# Side-chain swaps in a minibinder for tubulin-specific chaperone A

The target is tubulin-specific chaperone A from Parachela, possibly a single domain of it: MADPRLRNLKVKTGVVKRLYREKISYEKELEKERQKLTSMRQKGEDEYRVKKQEEVVQECLMMIPNCKIRLNNSWTDLKTSVEAEPGFSNTEEYQEAKKVLNEVEPNLR

The starting design is a minibinder of 88 residues: DELEEEVEELEEEVNKADELDPADVDAMAKLLKRLRPFLKKLKKMSEGGSSEEESDRFDRLIRKVRRLIKRLKFFLKDVMEELEAEAD

Backbone model:
Amino acid sequence: MADPRLRNLKVKTGVVKRLYREKISYEKELEKERQKLTSMRQKGEDEYRVKKQEEVVQECLMMIPNCKIRLNNSWTDLKTSVEAEPGFSNTEEYQEAKKVLNEVEPNLR
Amino acid sequence: DELEEEVEELEEEVNKADELDPADVDAMAKLLKRLRPFLKKLKKMSEGGSSEEESDRFDRLIRKVRRLIKRLKFFLKDVMEELEAEAD
């Protein structure tokens, strides 16, 4: 594991994986807070409480675009590194990088 | 206030740590050691019977800190998955 190019692929793969999980986590949080807001409105909860919950939902919404940008940049960076190093195609680092690229690509939009 | 600045400093530290090699688990462990007591402190202060406005501020800080802790746990999950793949 002394080759800096293989280490670089491994590090970039990890960045993409973490950002993807982060995006999923924020999307799940948003859905949970939206369901809470809908429930509060259906129960006729106090207008002040409903407004505070609307702010929580908006907070969650604001986090997703930034995460998408970071994920897209990291994915593109990893893809470029993989394409620059076809000689490593037999390595576990390269194969894992390609697996992660394919898994994440549909979620980039 | 002071607590908001402290959260921003911790967020900066977590952002720097995201670029670390998975083998550098020590940096993540140190950040978790700082964040867990800080979260407990925030929860205690939120329960301390401050105004609704201050309670809302503490709740926002608590959410930010929980998200930072979750990001660190994602890093640790990646390390565990790499170790399992190598143990084949």
């Amino acid at each position: 594991m002394a080759d800096p190019r293989l280490r670089n692929l491994k590090v970039k793969t990890g960045v993409v994986k973490r950002l993807y999980r982060e995006k999923i986590s924020y999307e799940k949080e948003l859905e949970k807070e939206r369901q809470k807001l809908t429930s509060m409105r259906q129960k006729g909860e106090d207008e002040y409480r409903v407004k505070k919950q609307e702010e929580v939902v908006q907070e969650c919404l604001m986090m997703i675009p930034n995460c998408k940008i970071r994920l897209n940049n990291s994915w593109t960076d990893l893809k470029t590194s993989v394409e620059a190093e076809p000689g490593f195609s037999n390595t576990e680092e390269y194969q894992e990088a390609k697996k992660v690229l394919n898994e994440v690509e549909p979620n980039l939009r | 206030d002071e607590l908001e600045e402290e959260v921003e400093e911790l967020e900066e530290e977590v952002n720097k740590a995201d670029e670390l090699d998975p083998a550098d688990v020590d940096a993540m462990a140190k950040l978790l050691k700082r964040l867990r007591p800080f979260l407990k402190k925030l929860k205690k202060m939120s329960e301390g019977g401050s105004s609704e406005e201050e309670s809302d501020r503490f709740d926002r800080l608590i959410r930010k800190v929980r998200r930072l802790i979750k990001r660190l746990k994602f890093f640790l999950k990646d390390v565990m998955e790499e170790l399992e793949a190598e143990a084949d």

The site is a helical surface of the target. One end is rich in positive charge (R7, K10, K17, R18, R21), with V11, G14 and V15 lying among those residues. Further along come E22, S25, Y26, E29 and E59. The binder meets this surface mainly with its third helix, helped by the end of its first helix and the loop that follows.

All structures and outcomes here are computed, with each effect judged by comparing predicted interfaces, and nothing is measured. Each step is compared with the baseline, the best design up to that point.

## Step 1: F to W at position 74, F to D at position 75

Predicted binding stays about level, so the baseline stands. In the binder's third helix, F74 lies against the target's R21, E22 and S25, whereas the bulkier W74 only grazes R21. D75 rests against the target's R18, as F75 did. The contacts do not explain why the reduced packing costs so little.

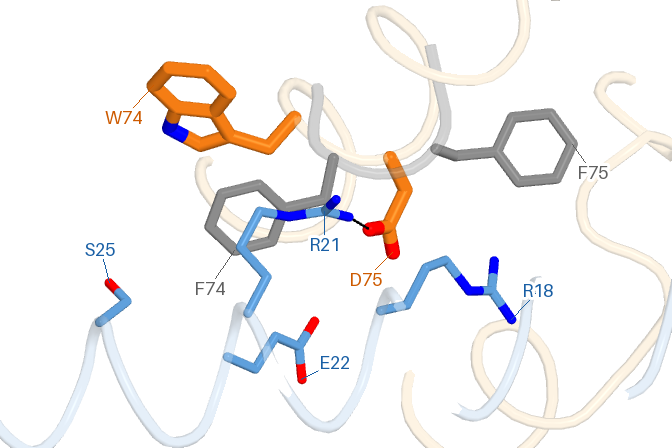
F to W at position 74 and F to D at position 75 near the target's R18, R21, E22 and S25, with old side chains gray, new ones orange and target residues blue. These views use one predicted model apiece and draw its polar contacts as dashes; the text counts only contacts that most of the models share.

## Step 2: R to Y at position 63, D to R at position 78, E to K at position 86

These swaps are predicted to impair binding and are dropped. The variant cannot be placed on the target with confidence. In the baseline, binder R63 forms a salt bridge with target E59, binder D78 pairs with target R18 and R21, and binder E86 has no steady partner. Losing those bridges and bringing positive charge toward arginines could both hurt, but the causes cannot be separated.

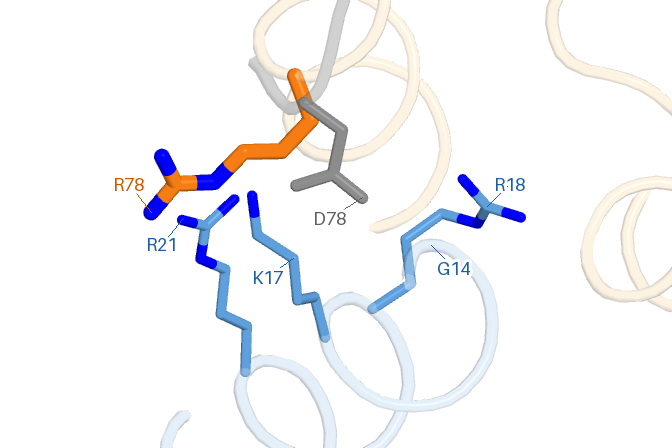
D to R at position 78, overlaid on the earlier pose, with the target's G14, K17, R18 and R21.

## Step 3: D to Q at position 78, E to L at position 82

The pair is predicted to improve binding and becomes the baseline. Binder Q78 gives up the aspartate's salt bridges, but packs against the target's G14, V15 and R18 and hydrogen-bonds to R18. Binder L82 keeps the glutamate's contact with target K10 and adds V11. Nonpolar packing may matter more here than charge pairing, though neither swap can claim the gain alone.

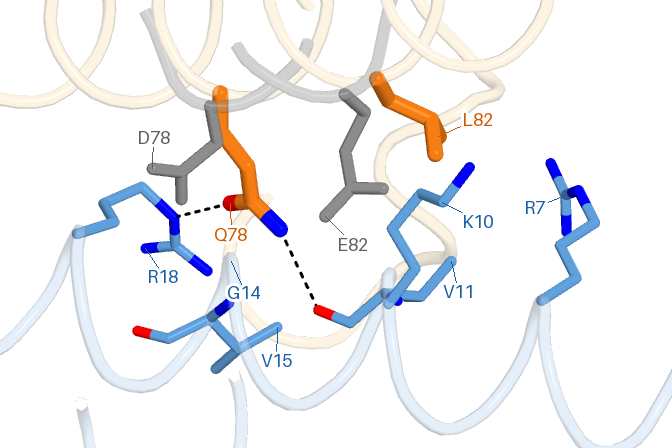
D to Q at position 78 and E to L at position 82, overlaid in the new pose, with the target's K10, V11, G14, V15 and R18.

## Step 4: A to D at position 23, E to K at position 81

Little changes in predicted binding, and neither swap is kept. In the binder's loop, D23 makes a salt bridge with target R7, which alanine only brushed. Binder K81 loses the glutamate's bridges to target K17 and R21. The gain and loss may cancel, or both may be minor.

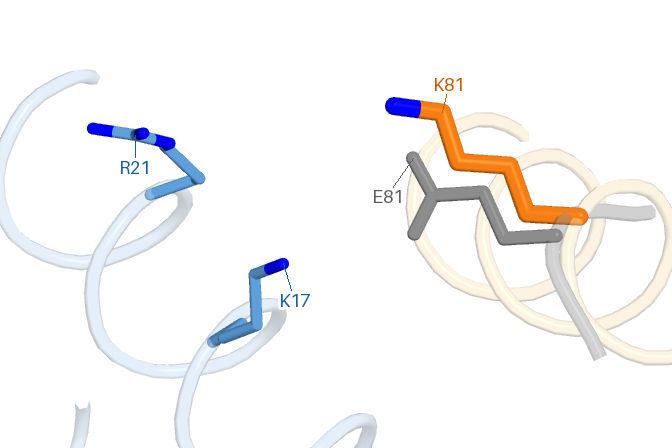
E to K at position 81, with the target's K17 and R21.

## Step 5: E to N at position 8

This swap leaves predicted binding essentially unchanged and is set aside. Position 8 sits in the binder's first helix, where neither side chain makes steady contact with the target.

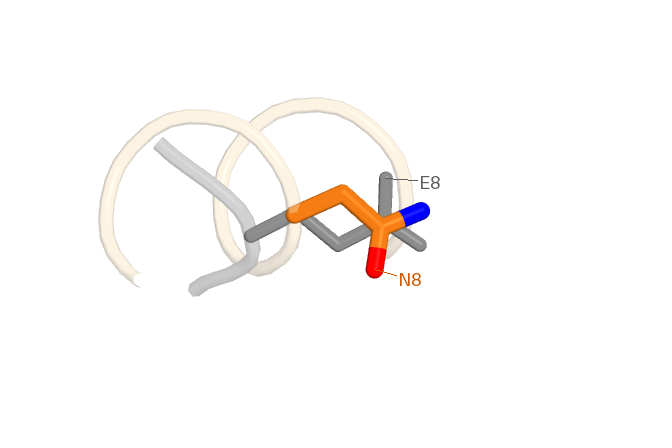
E to N at position 8, with no target residue near enough to draw.

## Step 6: E to Q at position 52

The amide is predicted to improve binding and joins the baseline. In the binder's third helix, both E52 and Q52 lie against the target's Y48. The swap removes a charge while preserving shape, but no new contact accounts for the gain.

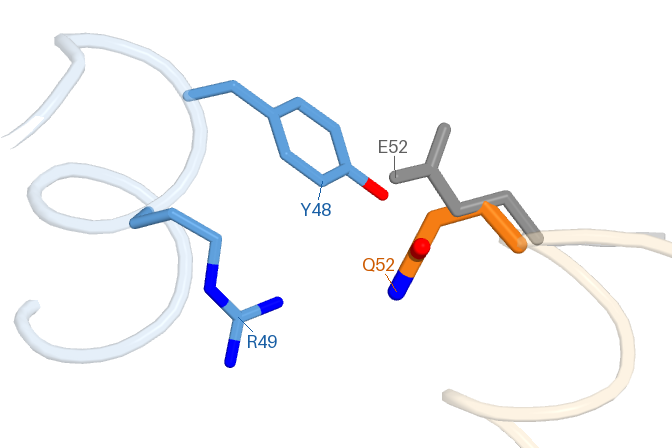
E to Q at position 52, with the target's Y48 and R49.

## Step 7: L to R at position 82

Arginine is predicted to impair binding, so leucine stays. Binder R82 still packs against the target's K10 and V11, but it also brings a positive charge close to target R7. With those contacts preserved, repulsion is the likely cost.

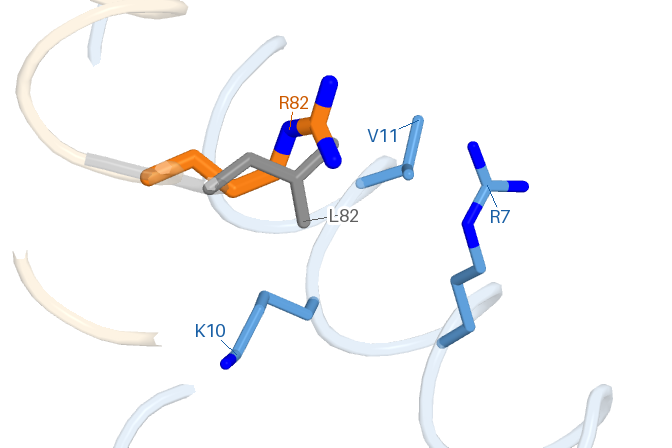
L to R at position 82, with the target's R7, K10 and V11.

## Step 8: P to D at position 22, R to V at position 67, E to D at position 81

Together these are predicted to impair binding, and the baseline holds. Binder V67 touches target M63 but cannot replace the arginine's salt bridges to target E29 and E59. Binder D22 loses the proline's contact with target V11, and the shorter D81 no longer pairs with target K17 and R21. The whole binder also shifts, so no single loss can be blamed.

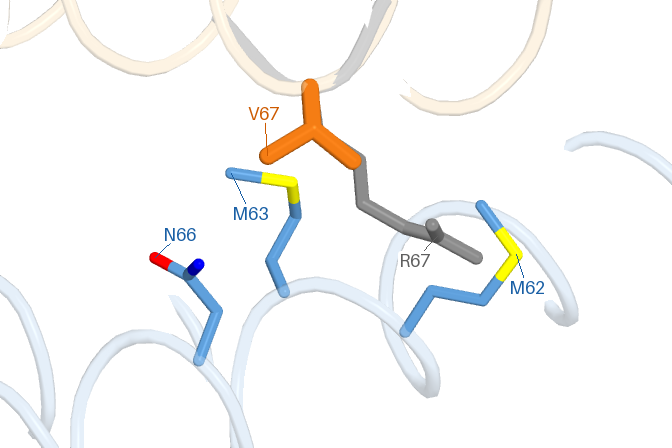
R to V at position 67, overlaid in the new pose, with the target's M62, M63 and N66.

## Step 9: P to A at position 37

Alanine is predicted to improve binding and is carried forward. Neither residue has a steady target contact from this spot in the binder's second helix. Proline disrupts helical hydrogen bonding, so alanine may steady the fold, an inference the contacts cannot confirm.

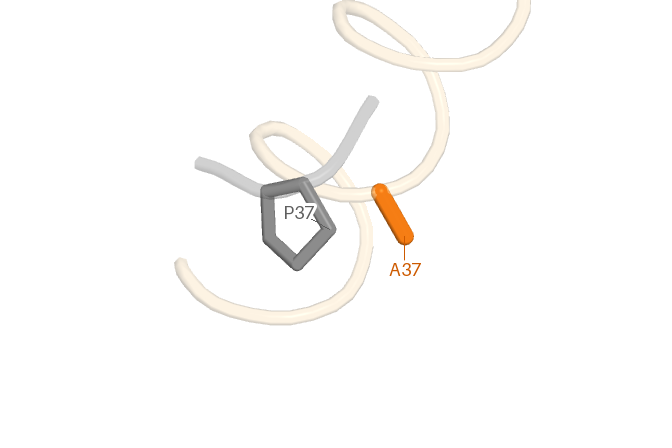
P to A at position 37, with no target residue close enough to show.

## Step 10: F to V at position 74

The swap is predicted to impair binding and is discarded. Binder F74 now spans the target's R18, R21, E22 and S25, while V74 reaches only R18. Nearby, binder Q78 loses target V15 and binder E81 loses its bridge to target R21. Valine is probably too short to cover this patch, and it also suits helices less well.

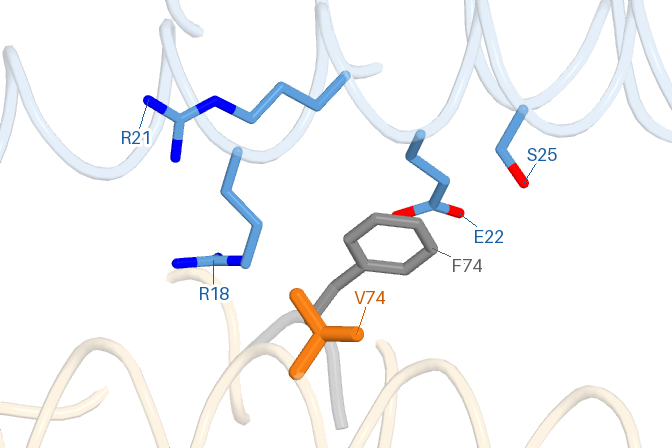
F to V at position 74, with the target's R18, R21, E22 and S25.

## Step 11: D to E at position 21, F to Q at position 74

This combination is predicted to impair binding, leaving the baseline in place. Binder E21 preserves the aspartate's salt bridge to target R7. Binder Q74, like valine, retains only target R18 from the ring's footprint, and the same neighboring contacts disappear. That resemblance points to position 74, although the glutamine is not tested alone.

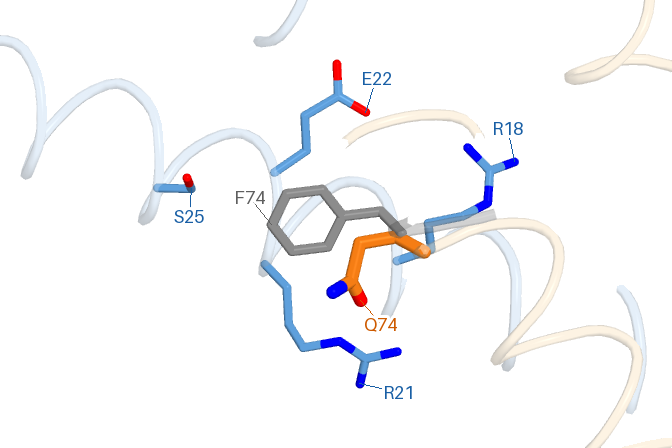
F to Q at position 74, with the target's R18, R21, E22 and S25.

## Step 12: E to L at position 81, L to I at position 82

The two swaps are predicted to impair binding and are not kept. Binder L81 forfeits the glutamate's bridge to target R21, and I82 only skims target K10, where leucine packed. Binder Q78 also loses target V15 and its hydrogen bond to target R18. Isoleucine branches closer to the backbone and may fit less well, but either swap could be responsible.

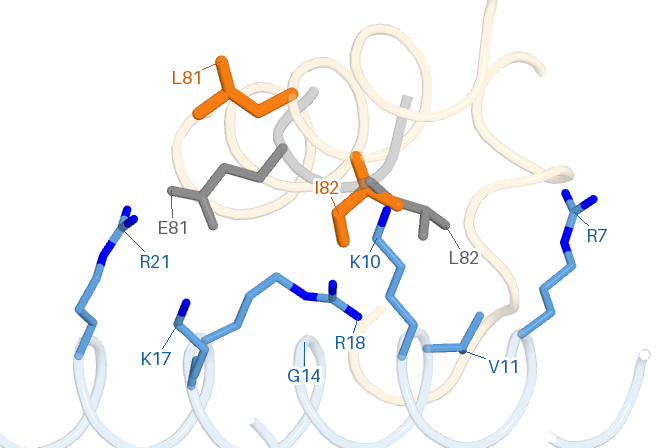
E to L at position 81 and L to I at position 82, with target residues including K10, V11, K17 and R21.

## Step 13: Q to D at position 78

Restoring aspartate is predicted to impair binding, so glutamine remains. Binder D78 still touches target R18, but loses the hydrogen bond to it and the packing on target G14 and V15. This isolates one swap from step 3 and suggests that a longer, neutral side chain fits better, even with arginines nearby.

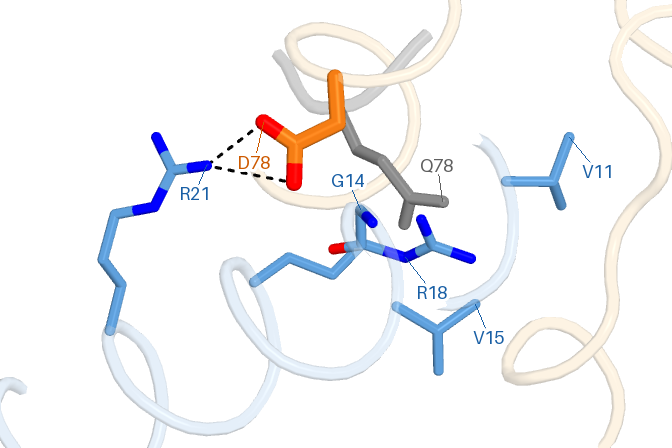
Q to D at position 78, with the target's V11, G14, V15, R18 and R21.

## Step 14: D to E at position 18, P to V at position 22, K to R at position 70

This set is predicted to improve binding by a large margin and becomes the baseline. Binder D18 had bridged to the target's R18 and R70, while E18 hardly meets target R18. Binder V22 loses the proline's contact with target V11. Binder R70 keeps the lysine's bridge to target E29 but drops its hydrogen bond to target S25.

The new contacts appear elsewhere, as binder R67 packs on target Y26, binder E81 pairs with target K17, and binder L82 reaches target R7. Meanwhile, binder D21 and Q52 lose their partners. The third helix may be seated better, but the contacts do not explain so large a gain or single out a swap.

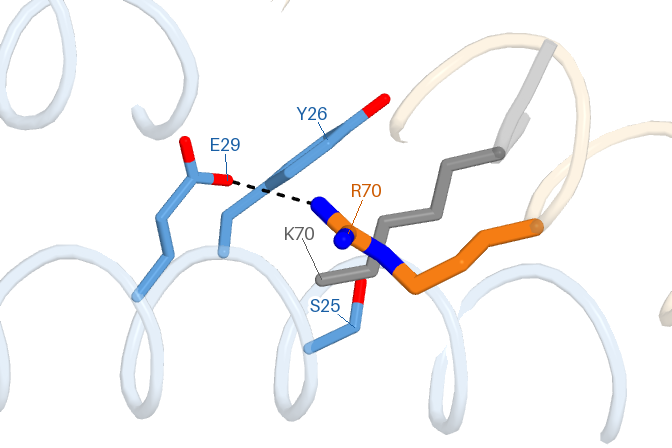
K to R at position 70, with the target's S25, Y26 and E29.

## Step 15: F to L at position 74, M to E at position 80

Predicted binding is about the same, and the baseline is retained. Binder L74 keeps the ring's contacts with target R18, R21 and E22, missing only S25. Neither M80 nor E80 on the binder engages the target steadily.

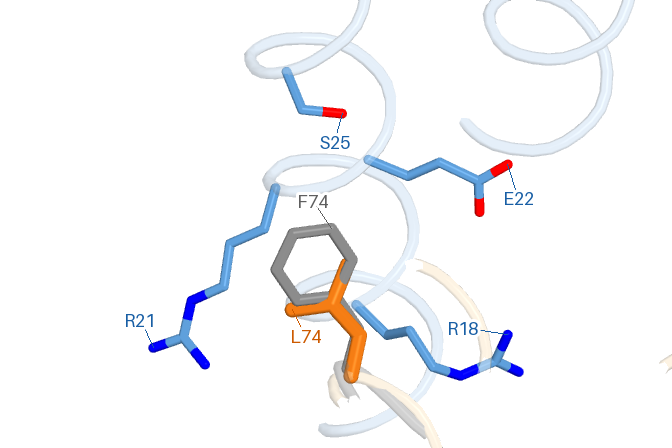
F to L at position 74, with the target's R18, R21, E22 and S25.

## Step 16: F to L at position 74

On its own, leucine also makes no clear difference to predicted binding, so phenylalanine stays. Binder L74 again covers target R18, R21 and E22. An aromatic ring therefore seems unnecessary, provided the side chain is nonpolar and large enough.

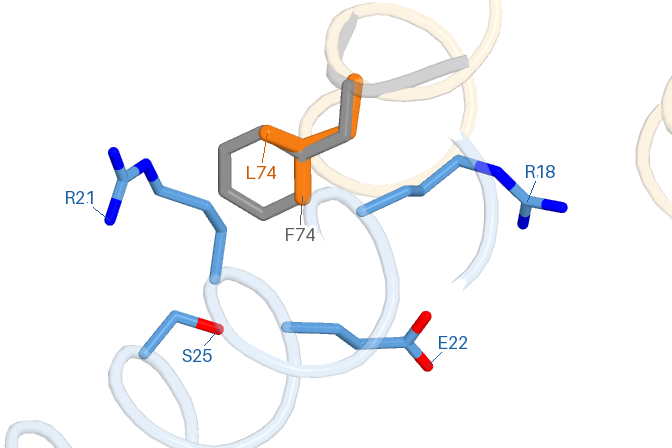
F to L at position 74 as a single swap, with the target's R18, R21, E22 and S25.

## The final design

The best design overall comes from step 14: DELEEEVEELEEEVNKAEELDVADVDAMAKLLKRLRAFLKKLKKMSEGGSSQEESDRFDRLIRKVRRLIRRLKFFLKQVMELLEAEAD

It carries E18, V22, A37, Q52, R70, Q78 and L82. Its modelled interface is confident, and it is predicted to bind far better than the starting design.

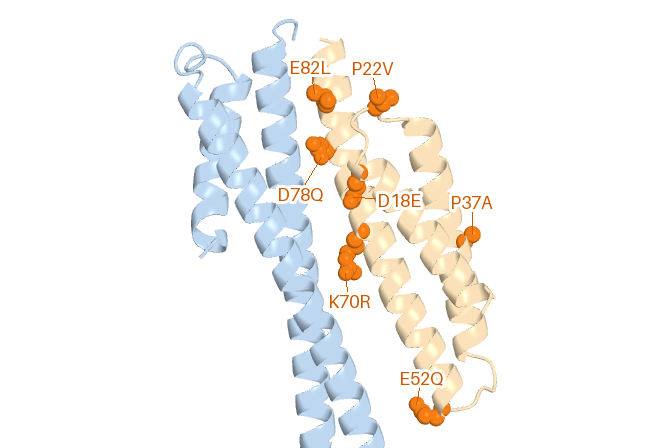
The final complex, with the target pale blue, the binder pale orange and side chains that differ from the start as orange spheres.

## What this target wants from a binder

The predictions favor an interface carried by the binder's third helix. Along one stretch, binder arginines at 63, 67 and 70 pair with the target's E59 and E29, and R67 also packs on target Y26 and M63. Variants that remove R63 or R67 fare worse, though always alongside other swaps.

In the middle, binder position 74 favors a sizable hydrophobic side chain against the target's R18, R21 and E22. Phenylalanine and leucine serve about equally, and tryptophan is tolerated in the one pairing tried. Valine, and probably glutamine, are best avoided.

At the target's positive end, the predictions favor more than simple charge matching. Binder position 78 prefers glutamine to aspartate, packing on target G14 and V15 while hydrogen-bonding to R18. Binder position 82 suits leucine against target R7, K10 and V11, and arginine there should be avoided. Binder glutamates at 81 and 86 pair with target K17 and R7, though their individual worth is untested. Beyond this core, the predictions also favor glutamine over glutamate at binder position 52 and alanine over proline at 37.